# Fitting a helical minibinder to an N-acetyltransferase domain

A phenylalanine sits on a loop of our target, with leucine, glutamate and tyrosine side chains from the binder gathered around it. The target is an N-acetyltransferase domain-containing protein from Eubacteriales, and its partner is a 94-residue minibinder. Nothing here is measured: all structures and binding effects are computational predictions.

Target sequence: MELVKLTHENLDREHICCAISNNKDIQVIFFAVDNDRIVGIIDFRHTLNDFLKDLGHCGYSVRPSERRKGFATEMLRQLLEIAKKTGMNELHLSVERKNEPAVKTIIRNGGVYERSFEIDGEQADIYRIALSE

Starting binder: MKLTKEEKQELLRNLSFDYIKIRALIFKFERGKDDGGGGMDEDDFEWLEELIDNAEKLVKRVFRRYLPDDENIKKAEQIFEQAQKELEKLKKKL

The two are predicted to dock like this:
């Protein structure tokens, strides 16, 4: 499995390509690809400000037919390596508490609970992952 | 919390990525095997519908907190309705 960055060369629709180029690596979208098959999608933003803190630095989803194969854990692991190369010291992840598979993925990648908040009547947690050793 | 004009633009730009990733994924499935989107089934359509719904809920929650204007909520609904229309086009092709 490899993370393939979303770029102008990957998309042939003018309006999508224009939106991607406006961020120059501040926010990036990757397709997770295994044996020429999309298995998931993961996005990454470098900076959180006061109104983006509850979103975290990244979000991901695994294609239903490719779940329970370790792709979520590997997608996050590879994203963490990318984030390290940008000079980040830690990465924050937002997850609904009831989403046990996502919580396990975060913990397997070294996530440590930081705080909670509420989303539409549901409990959500922020985990942090240290990127500097 | 009152946002400056610049902060509102930054917030809207960041939220546009939740929409963009959905449209890009739909586009990859539309192009099929050569772009890794081959082998779509009913679960993949339901997944895309769930991604659209979750992204809309997220965007609307942030708007209610930081940009509580009915016009912004309507715009969010229109943007994600467009994503749903693109998904329906994909269903008709496959």
């Amino acid at each position: 499995m490899e993370l393939v960055k979303l770029t102008h060369e990957n998309l042939d629709r003018e309006h999508i390509c224009c939106a991607i180029s406006n961020n120059k690596d501040i926010q990036v979208i990757f397709f997770a690809v295994d044996n020429d098959r999309i298995v998931g999608i993961i996005d990454f933003r470098h900076t959180l400000n006061d109104f983006l803190k509850d979103l975290g630095h990244c979000g991901y989803s695994v294609r239903p037919s490719e779940r329970r194969k370790g792709f979520a854990t590997e997608m996050l692991r590879q994203l963490l390596e990318i984030a390290k190369k940008t000079g980040m010291n830690e990465l924050h992840l937002s997850v609904e508490r009831k989403n046990e598979p996502a919580v396990k993925t975060i913990i397997r990648n070294g996530g440590v609970y930081e705080r909670s908040f509420e989303i539409d009547g549901e409990q959500a947690d922020i985990y942090r992952i240290a990127l500097s050793e | 919390m009152k946002l400056t004009k610049e902060e509102k633009q930054e917030l809207l730009r960041n939220l546009s990525f939740d929409y963009i990733k959905i449209r890009a994924l739909i586009f990859k499935f539309e192009r099929g095997k050569d772009d890794g989107g081959g082998g779509m089934d009913e679960d993949d359509f339901e997944w895309l519908e769930e991604l659209i719904d979750n992204a809309e809920k997220l965007v609307k929650r942030v708007f209610r907190r930081y940009l509580p204007d009915d016009e912004n909520i309507k715009k969010a609904e229109q943007i994600f309705e467009q994503a749903q229309k693109e998904l329906e086009k994909l269903k008709k092709k496959l």

That phenylalanine is target F51. The binder's first helix runs from there past acidic target D43 and across a hydrophobic patch formed by target I29, F31 and I41. A loop leads to the second helix, where binder W47 lies against target S61 through P64.

Each variant makes three substitutions in the incumbent, the best binder so far, so individual effects can only be inferred.

## The helices and their connecting loop

The first variant puts R13Q, A24I and K28A in the first helix. Originally, R13 touches target N23, A24 meets target L6 and F31, and K28 lies against target N10, F31 and I38. If these substitutions are introduced, binding is predicted to weaken, so the starting design stays.

Binder I24 reaches additional target residues, including I16 and I20, while A28 keeps only target F31, and the binder shifts position. The bulkier isoleucine may gain its contacts at the expense of the overall fit.

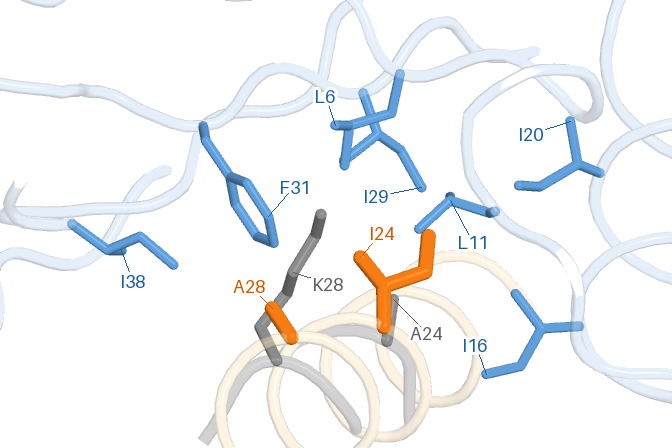
A24I and K28A near target L6, I16, I20 and F31, with old side chains gray, new ones orange and target residues blue. Dashes in these pictures mark polar contacts in a single prediction; only those that persist from model to model count as bonds in the text.

Next come L15F, K21G and R61Y. Binder L15 grazes target L55, K21 lies across target I29 and I41 and forms a salt bridge with target D43, and R61 rests on target I119. With the binder modified this way, predicted affinity holds steady, and the incumbent remains.

Glycine gives up the salt bridge, but F15 meets target L52 and L55, and Y61 hydrogen-bonds to target D54. Gains and losses may cancel.

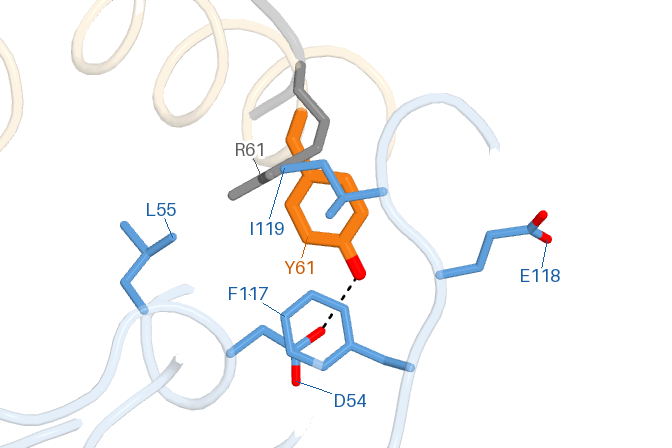
R61Y beside target D54, F117 and I119.

Another variant combines N14F, D18K and D34G. Binder N14 hydrogen-bonds to target Q27, D18 sits near the similarly charged target D43, and loop residue D34 has no lasting partner. The prediction flags an affinity gain, and this becomes the incumbent.

F14 settles against target R45, L52 and L55, K18 forms a salt bridge with target D43, and the G34 backbone hydrogen-bonds to target I38 and R63. Covering leucines, replacing repulsion with attraction and freeing the loop backbone could each contribute.

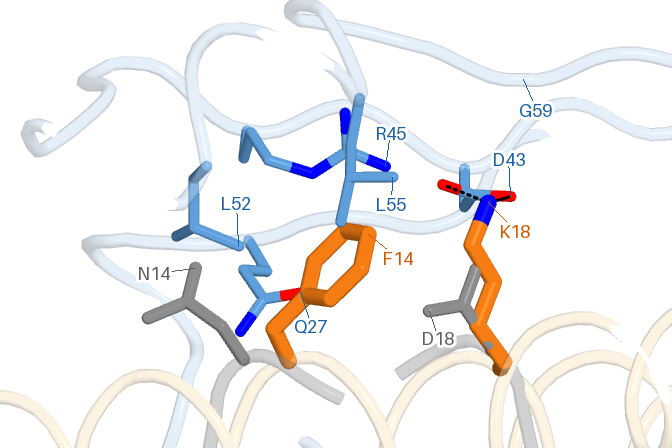
N14F and D18K with target Q27, D43, R45, L52 and L55.

## Across the target's strands

L3V, K21R and L25R change the binder residues touching, respectively, target F51, target I29, I41 and D43, and target F31, I38 and I41. If they are introduced, predicted binding weakens sharply, and the variant is dropped.

V3 and R21 keep their predecessors' partners. R25 loses target F31 and I41 and approaches positive target R63. The likeliest problem is a charge placed on a hydrophobic patch, next to another of the same sign.

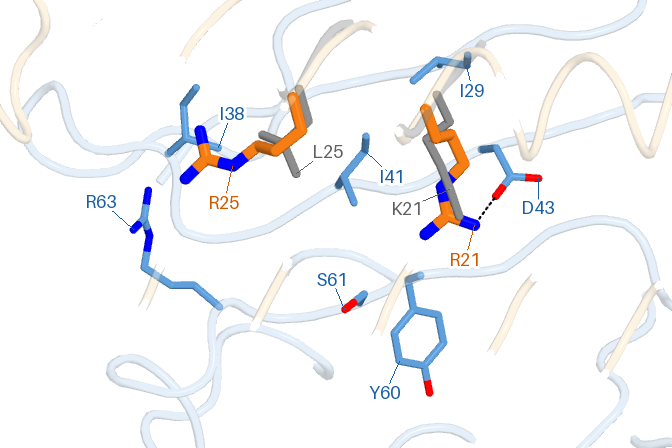
K21R and L25R among target I38, I41, D43 and R63.

K21Q, K28A and L58I follow. Binder K21 pairs with target D43, K28 hydrogen-bonds to the target N10 backbone, and L58 only brushes target L55. Through these changes, computed affinity holds steady, leaving the incumbent in place.

Q21 hydrogen-bonds to target D43, A28 retains target F31, and I58 remains marginal. Neither lysine's charge appears essential.

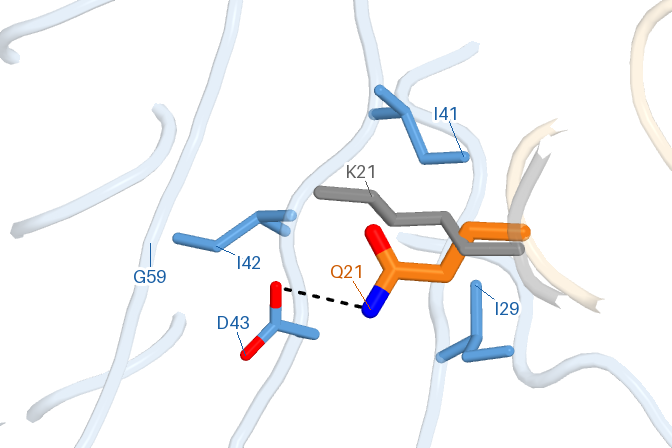
K21Q near target I29, I41 and D43.

F17M, F27K and W47Q each replace an aromatic side chain. F17 covers target N23 and Q27 through I29, F27 lies on target L11 through R13, and W47 spans target G40 and S61 through P64. The flag here is a large predicted affinity loss, so none is kept.

The binder shifts. M17 retains target Q27 and I29, while K27 finds no steady partner. Q47 still hydrogen-bonds to target S61 but covers less surface, suggesting that the tryptophan supplies more than a hydrogen bond.

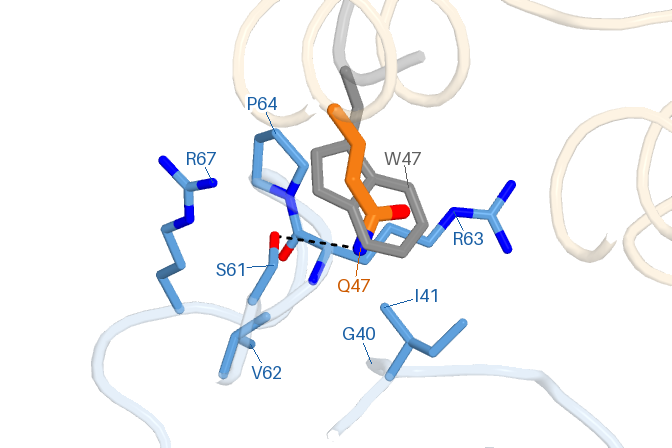
W47Q against target S61, V62, R63 and P64.

F17M returns with F27L and E86D. The phenylalanines start with the same contacts, and E86, in the third helix, skims target R13. If this set is introduced, binding is expected to stay about the same, and the incumbent stands.

M17 again holds target Q27 and I29, L27 touches target L11 and R13, and D86 has no stable contact. Since methionine is tolerated here, the previous loss probably comes from W47Q, F27K or both.

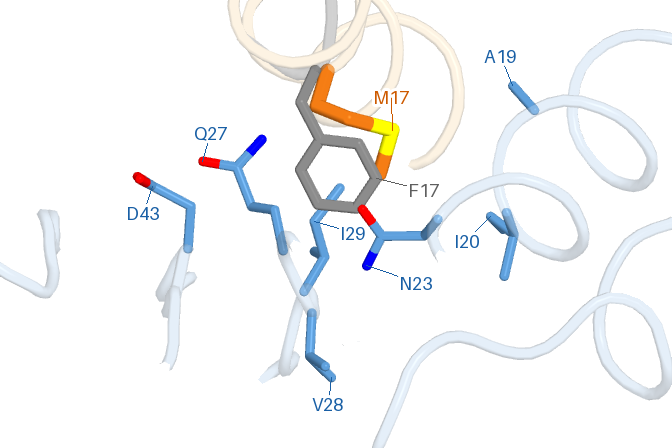
F17M beside target N23, Q27, V28 and I29.

In E7D, F27H and G34Y, the outgoing residues contact target F51, target L11 through R13, and target I38 and R63, respectively. So modified, the binder holds its predicted affinity without displacing the incumbent.

D7 stays on target F51, and H27 hydrogen-bonds to target D12 and R13. Y34 touches target V33 and preserves the backbone bond to target I38, which apparently does not require glycine.

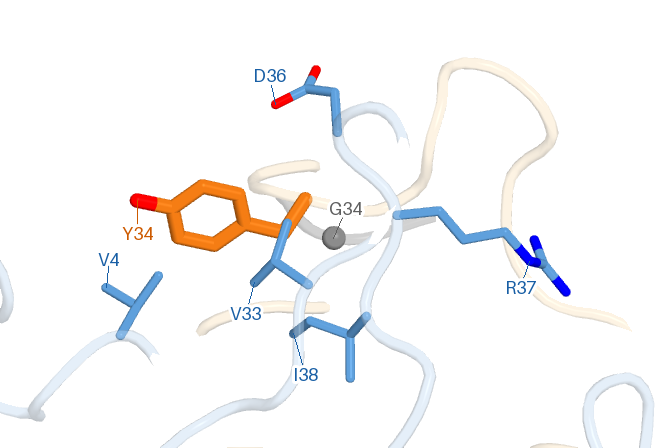
G34Y near target V33, R37 and I38.

The next variant carries K18R, D35G and V62T. Binder K18 pairs with target D43, D35 makes a backbone hydrogen bond with target R37, and V62 grazes target L55. It is flagged for a predicted affinity loss and set aside.

R18 scarcely reaches target D43, G35 loses the hydrogen bond, and T62 has no steady contact. Keeping the positive charge does not keep the salt bridge, perhaps because arginine's broader tip fits differently, though the other losses may matter too.

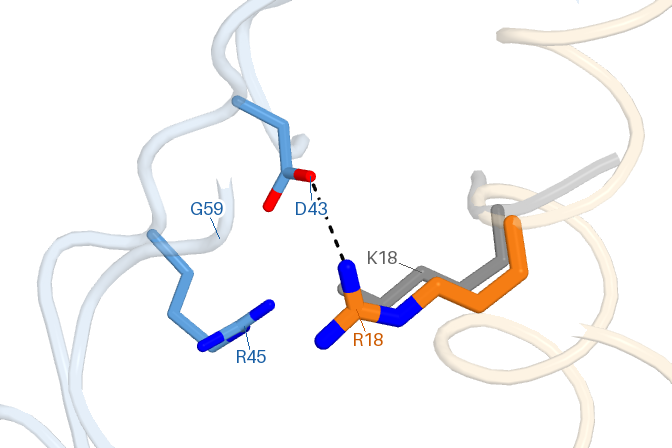
K18R with target D43, R45 and G59.

L25V, E50K and R65N alter the leucine on target F31, I38 and I41, a glutamate paired with target R67, and an arginine just reaching target D54. If they are made, modelled binding weakens, so the incumbent stays.

The shorter V25 loses target I38, and neither K50 nor N65 holds a partner. Thinner hydrophobic coverage and the broken salt bridge are both plausible causes.

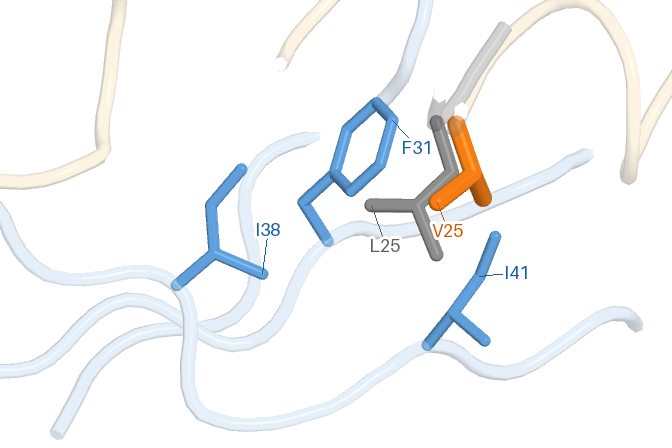
L25V against target F31, I38 and I41.

## The loops around the site

L3P, L11M and R13Q sit near the binder's N terminus. Binder L3 and L11 touch target F51, while binder R13 hardly reaches target N23 and Q27. Through these substitutions, predicted affinity rises, and all are carried forward in a new incumbent.

P3 keeps target F51, M11 spans target F51 and L52, and Q13 hydrogen-bonds to target N23 and R45. Neutral glutamine may approach that arginine more easily than another arginine can. R13Q also appeared in the unsuccessful first variant, however, so its company probably matters.

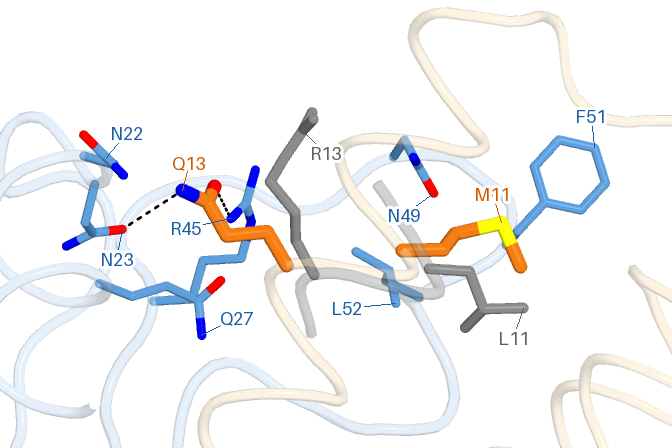
R13Q and L11M near target N23, R45, F51 and L52.

E10Q, F27D and M40E come next. Binder E10 hydrogen-bonds to target N49, F27 covers target L11 through R13, and M40 brushes target R63. The calculation flags an affinity loss, and the variant is discarded.

Q10 keeps its bond, D27 touches target R13 and I16, and E40 has no regular partner. Elsewhere, binder M11 loses target L52 and Q13 loses its bond to target R45, so the cost may lie partly away from the substitutions.

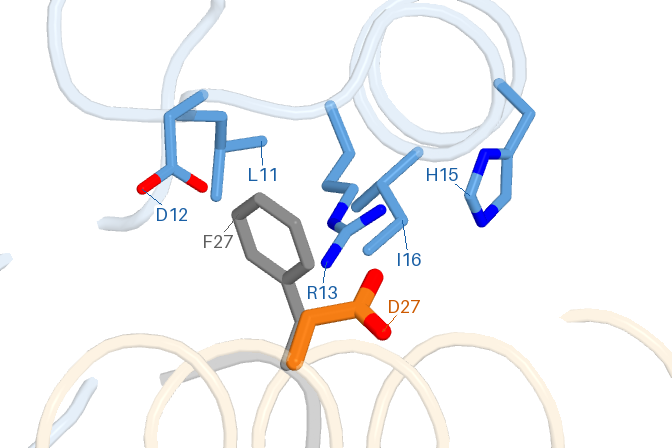
F27D beside target L11, D12, R13 and I16.

K28A, K33L and D44A remove a lysine touching target N10, F31 and I38, an unengaged loop lysine, and an aspartate paired with target R63. If they are introduced, predicted binding stays about the same, and the incumbent is retained.

A28 keeps target F31, while L33 and A44 make only glancing contact. Binder D41 now pairs with target R63, possibly compensating for the missing aspartate.

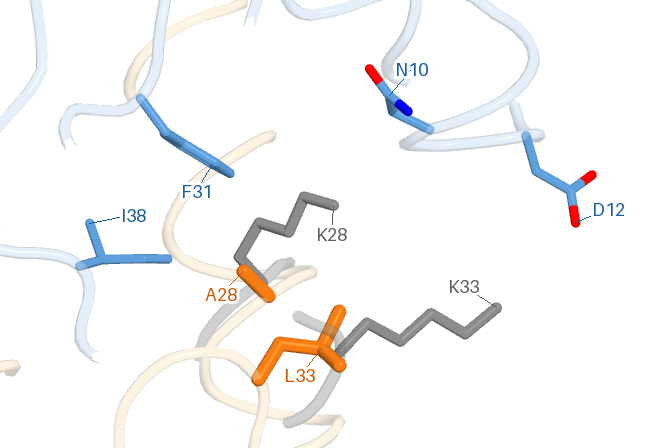
K28A and K33L with target N10, F31 and I38.

E7V, F27M and E30D affect both ends of the first helix. E7 touches target F51 and makes a backbone hydrogen bond with target N49, F27 rests on target L11 through R13, and E30 forms a salt bridge with target R13. With these changes, computed affinity falls steeply, and none is adopted.

V7 hardly meets target F51, M27 touches target R13 and I16, and the shorter D30 loses the salt bridge. Binder M1 and P3 also leave target F51. Disturbing both ends at once may explain the size of the drop.

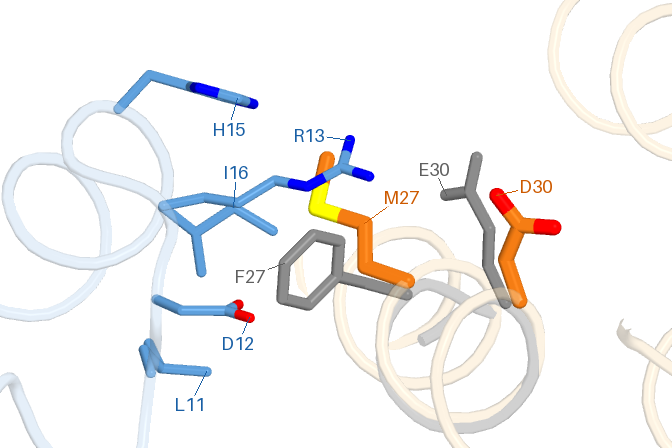
F27M and E30D near target L11, R13 and I16.

P3V, E7Y and G36L replace the proline and glutamate on target F51, plus a glycine bonded backbone to backbone with target D36. The flag is for lower predicted affinity, so the incumbent continues.

V3 loses target F51, Y7 keeps it but loses target N49, and L36 bonds to target I38 instead. Binder M1 and M11 also shed contacts, suggesting a poorer fit around the target's F51 loop.

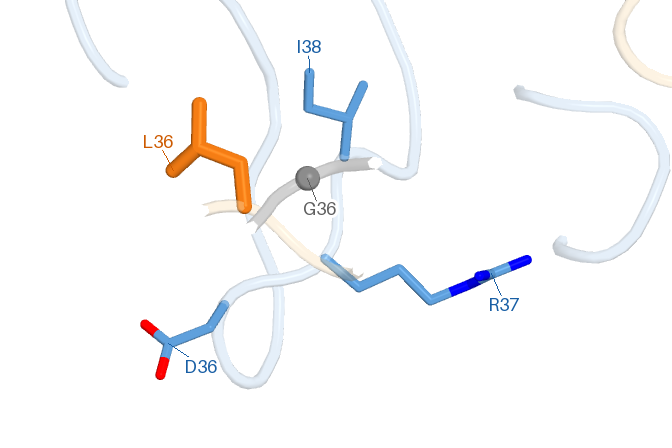
G36L beside target D36, R37 and I38.

K21Q, F27D and G36P revisit the binder's contacts with target D43, target L11 through R13, and target D36. If they are introduced, binding is expected to stay about the same, and the incumbent is unchanged.

Q21 hydrogen-bonds to target D43, while P36 gives up the backbone bond. This time D27 forms a salt bridge with target R13, which may help offset the missing ring.

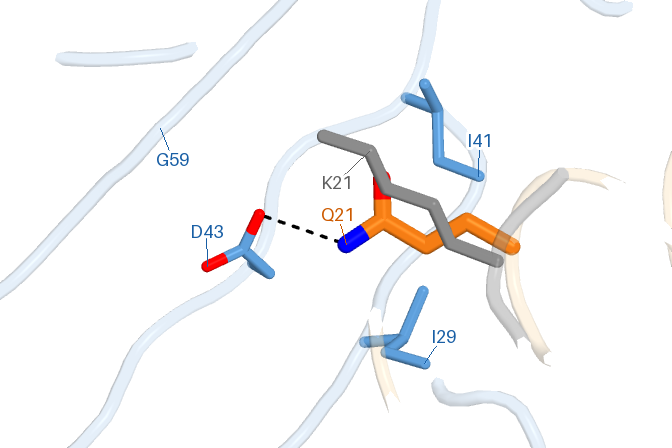
K21Q among target I29, I41, D43 and G59.

## What this target wants

The best design carries L3P, L11M, R13Q, N14F, D18K and D34G, and is predicted to bind far better than the start, with a confidently modelled interface.

Final binder: MKPTKEEKQEMLQFLSFKYIKIRALIFKFERGKGDGGGGMDEDDFEWLEELIDNAEKLVKRVFRRYLPDDENIKKAEQIFEQAQKELEKLKKKL

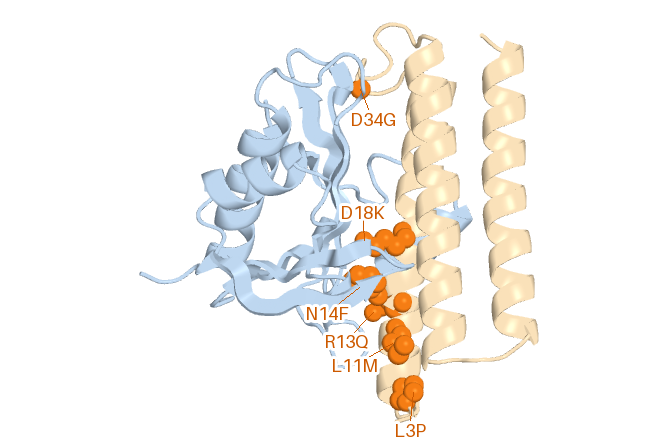
The final complex, with the target pale blue, the binder pale orange and side chains that differ from the start as orange spheres.

The predictions favor a first helix with hydrophobic side chains spread along it: M11 and F14 around target F51, L52 and L55, phenylalanine or methionine at binder position 17, and leucine at 25 on target F31, I38 and I41. Among these sit polar partners, with Q13 facing target N23 and R45, K18 facing target D43, and E30 facing target R13. The models also favor P3 and an acidic residue at binder position 7 beside target F51, and the broad ring of W47 over target S61 through P64.

Binder positions 21, 27, 28 and 34 accept several kinds of side chain in some combinations. The predictions argue against charging or shortening binder position 25, enlarging 24, placing aspartate or arginine at 18, putting valine or tyrosine at 7, and trading W47 for glutamine. Each preference is inferred from substitutions made in groups, but together they favor keeping both ends of the first helix seated while matching the target's charges between them.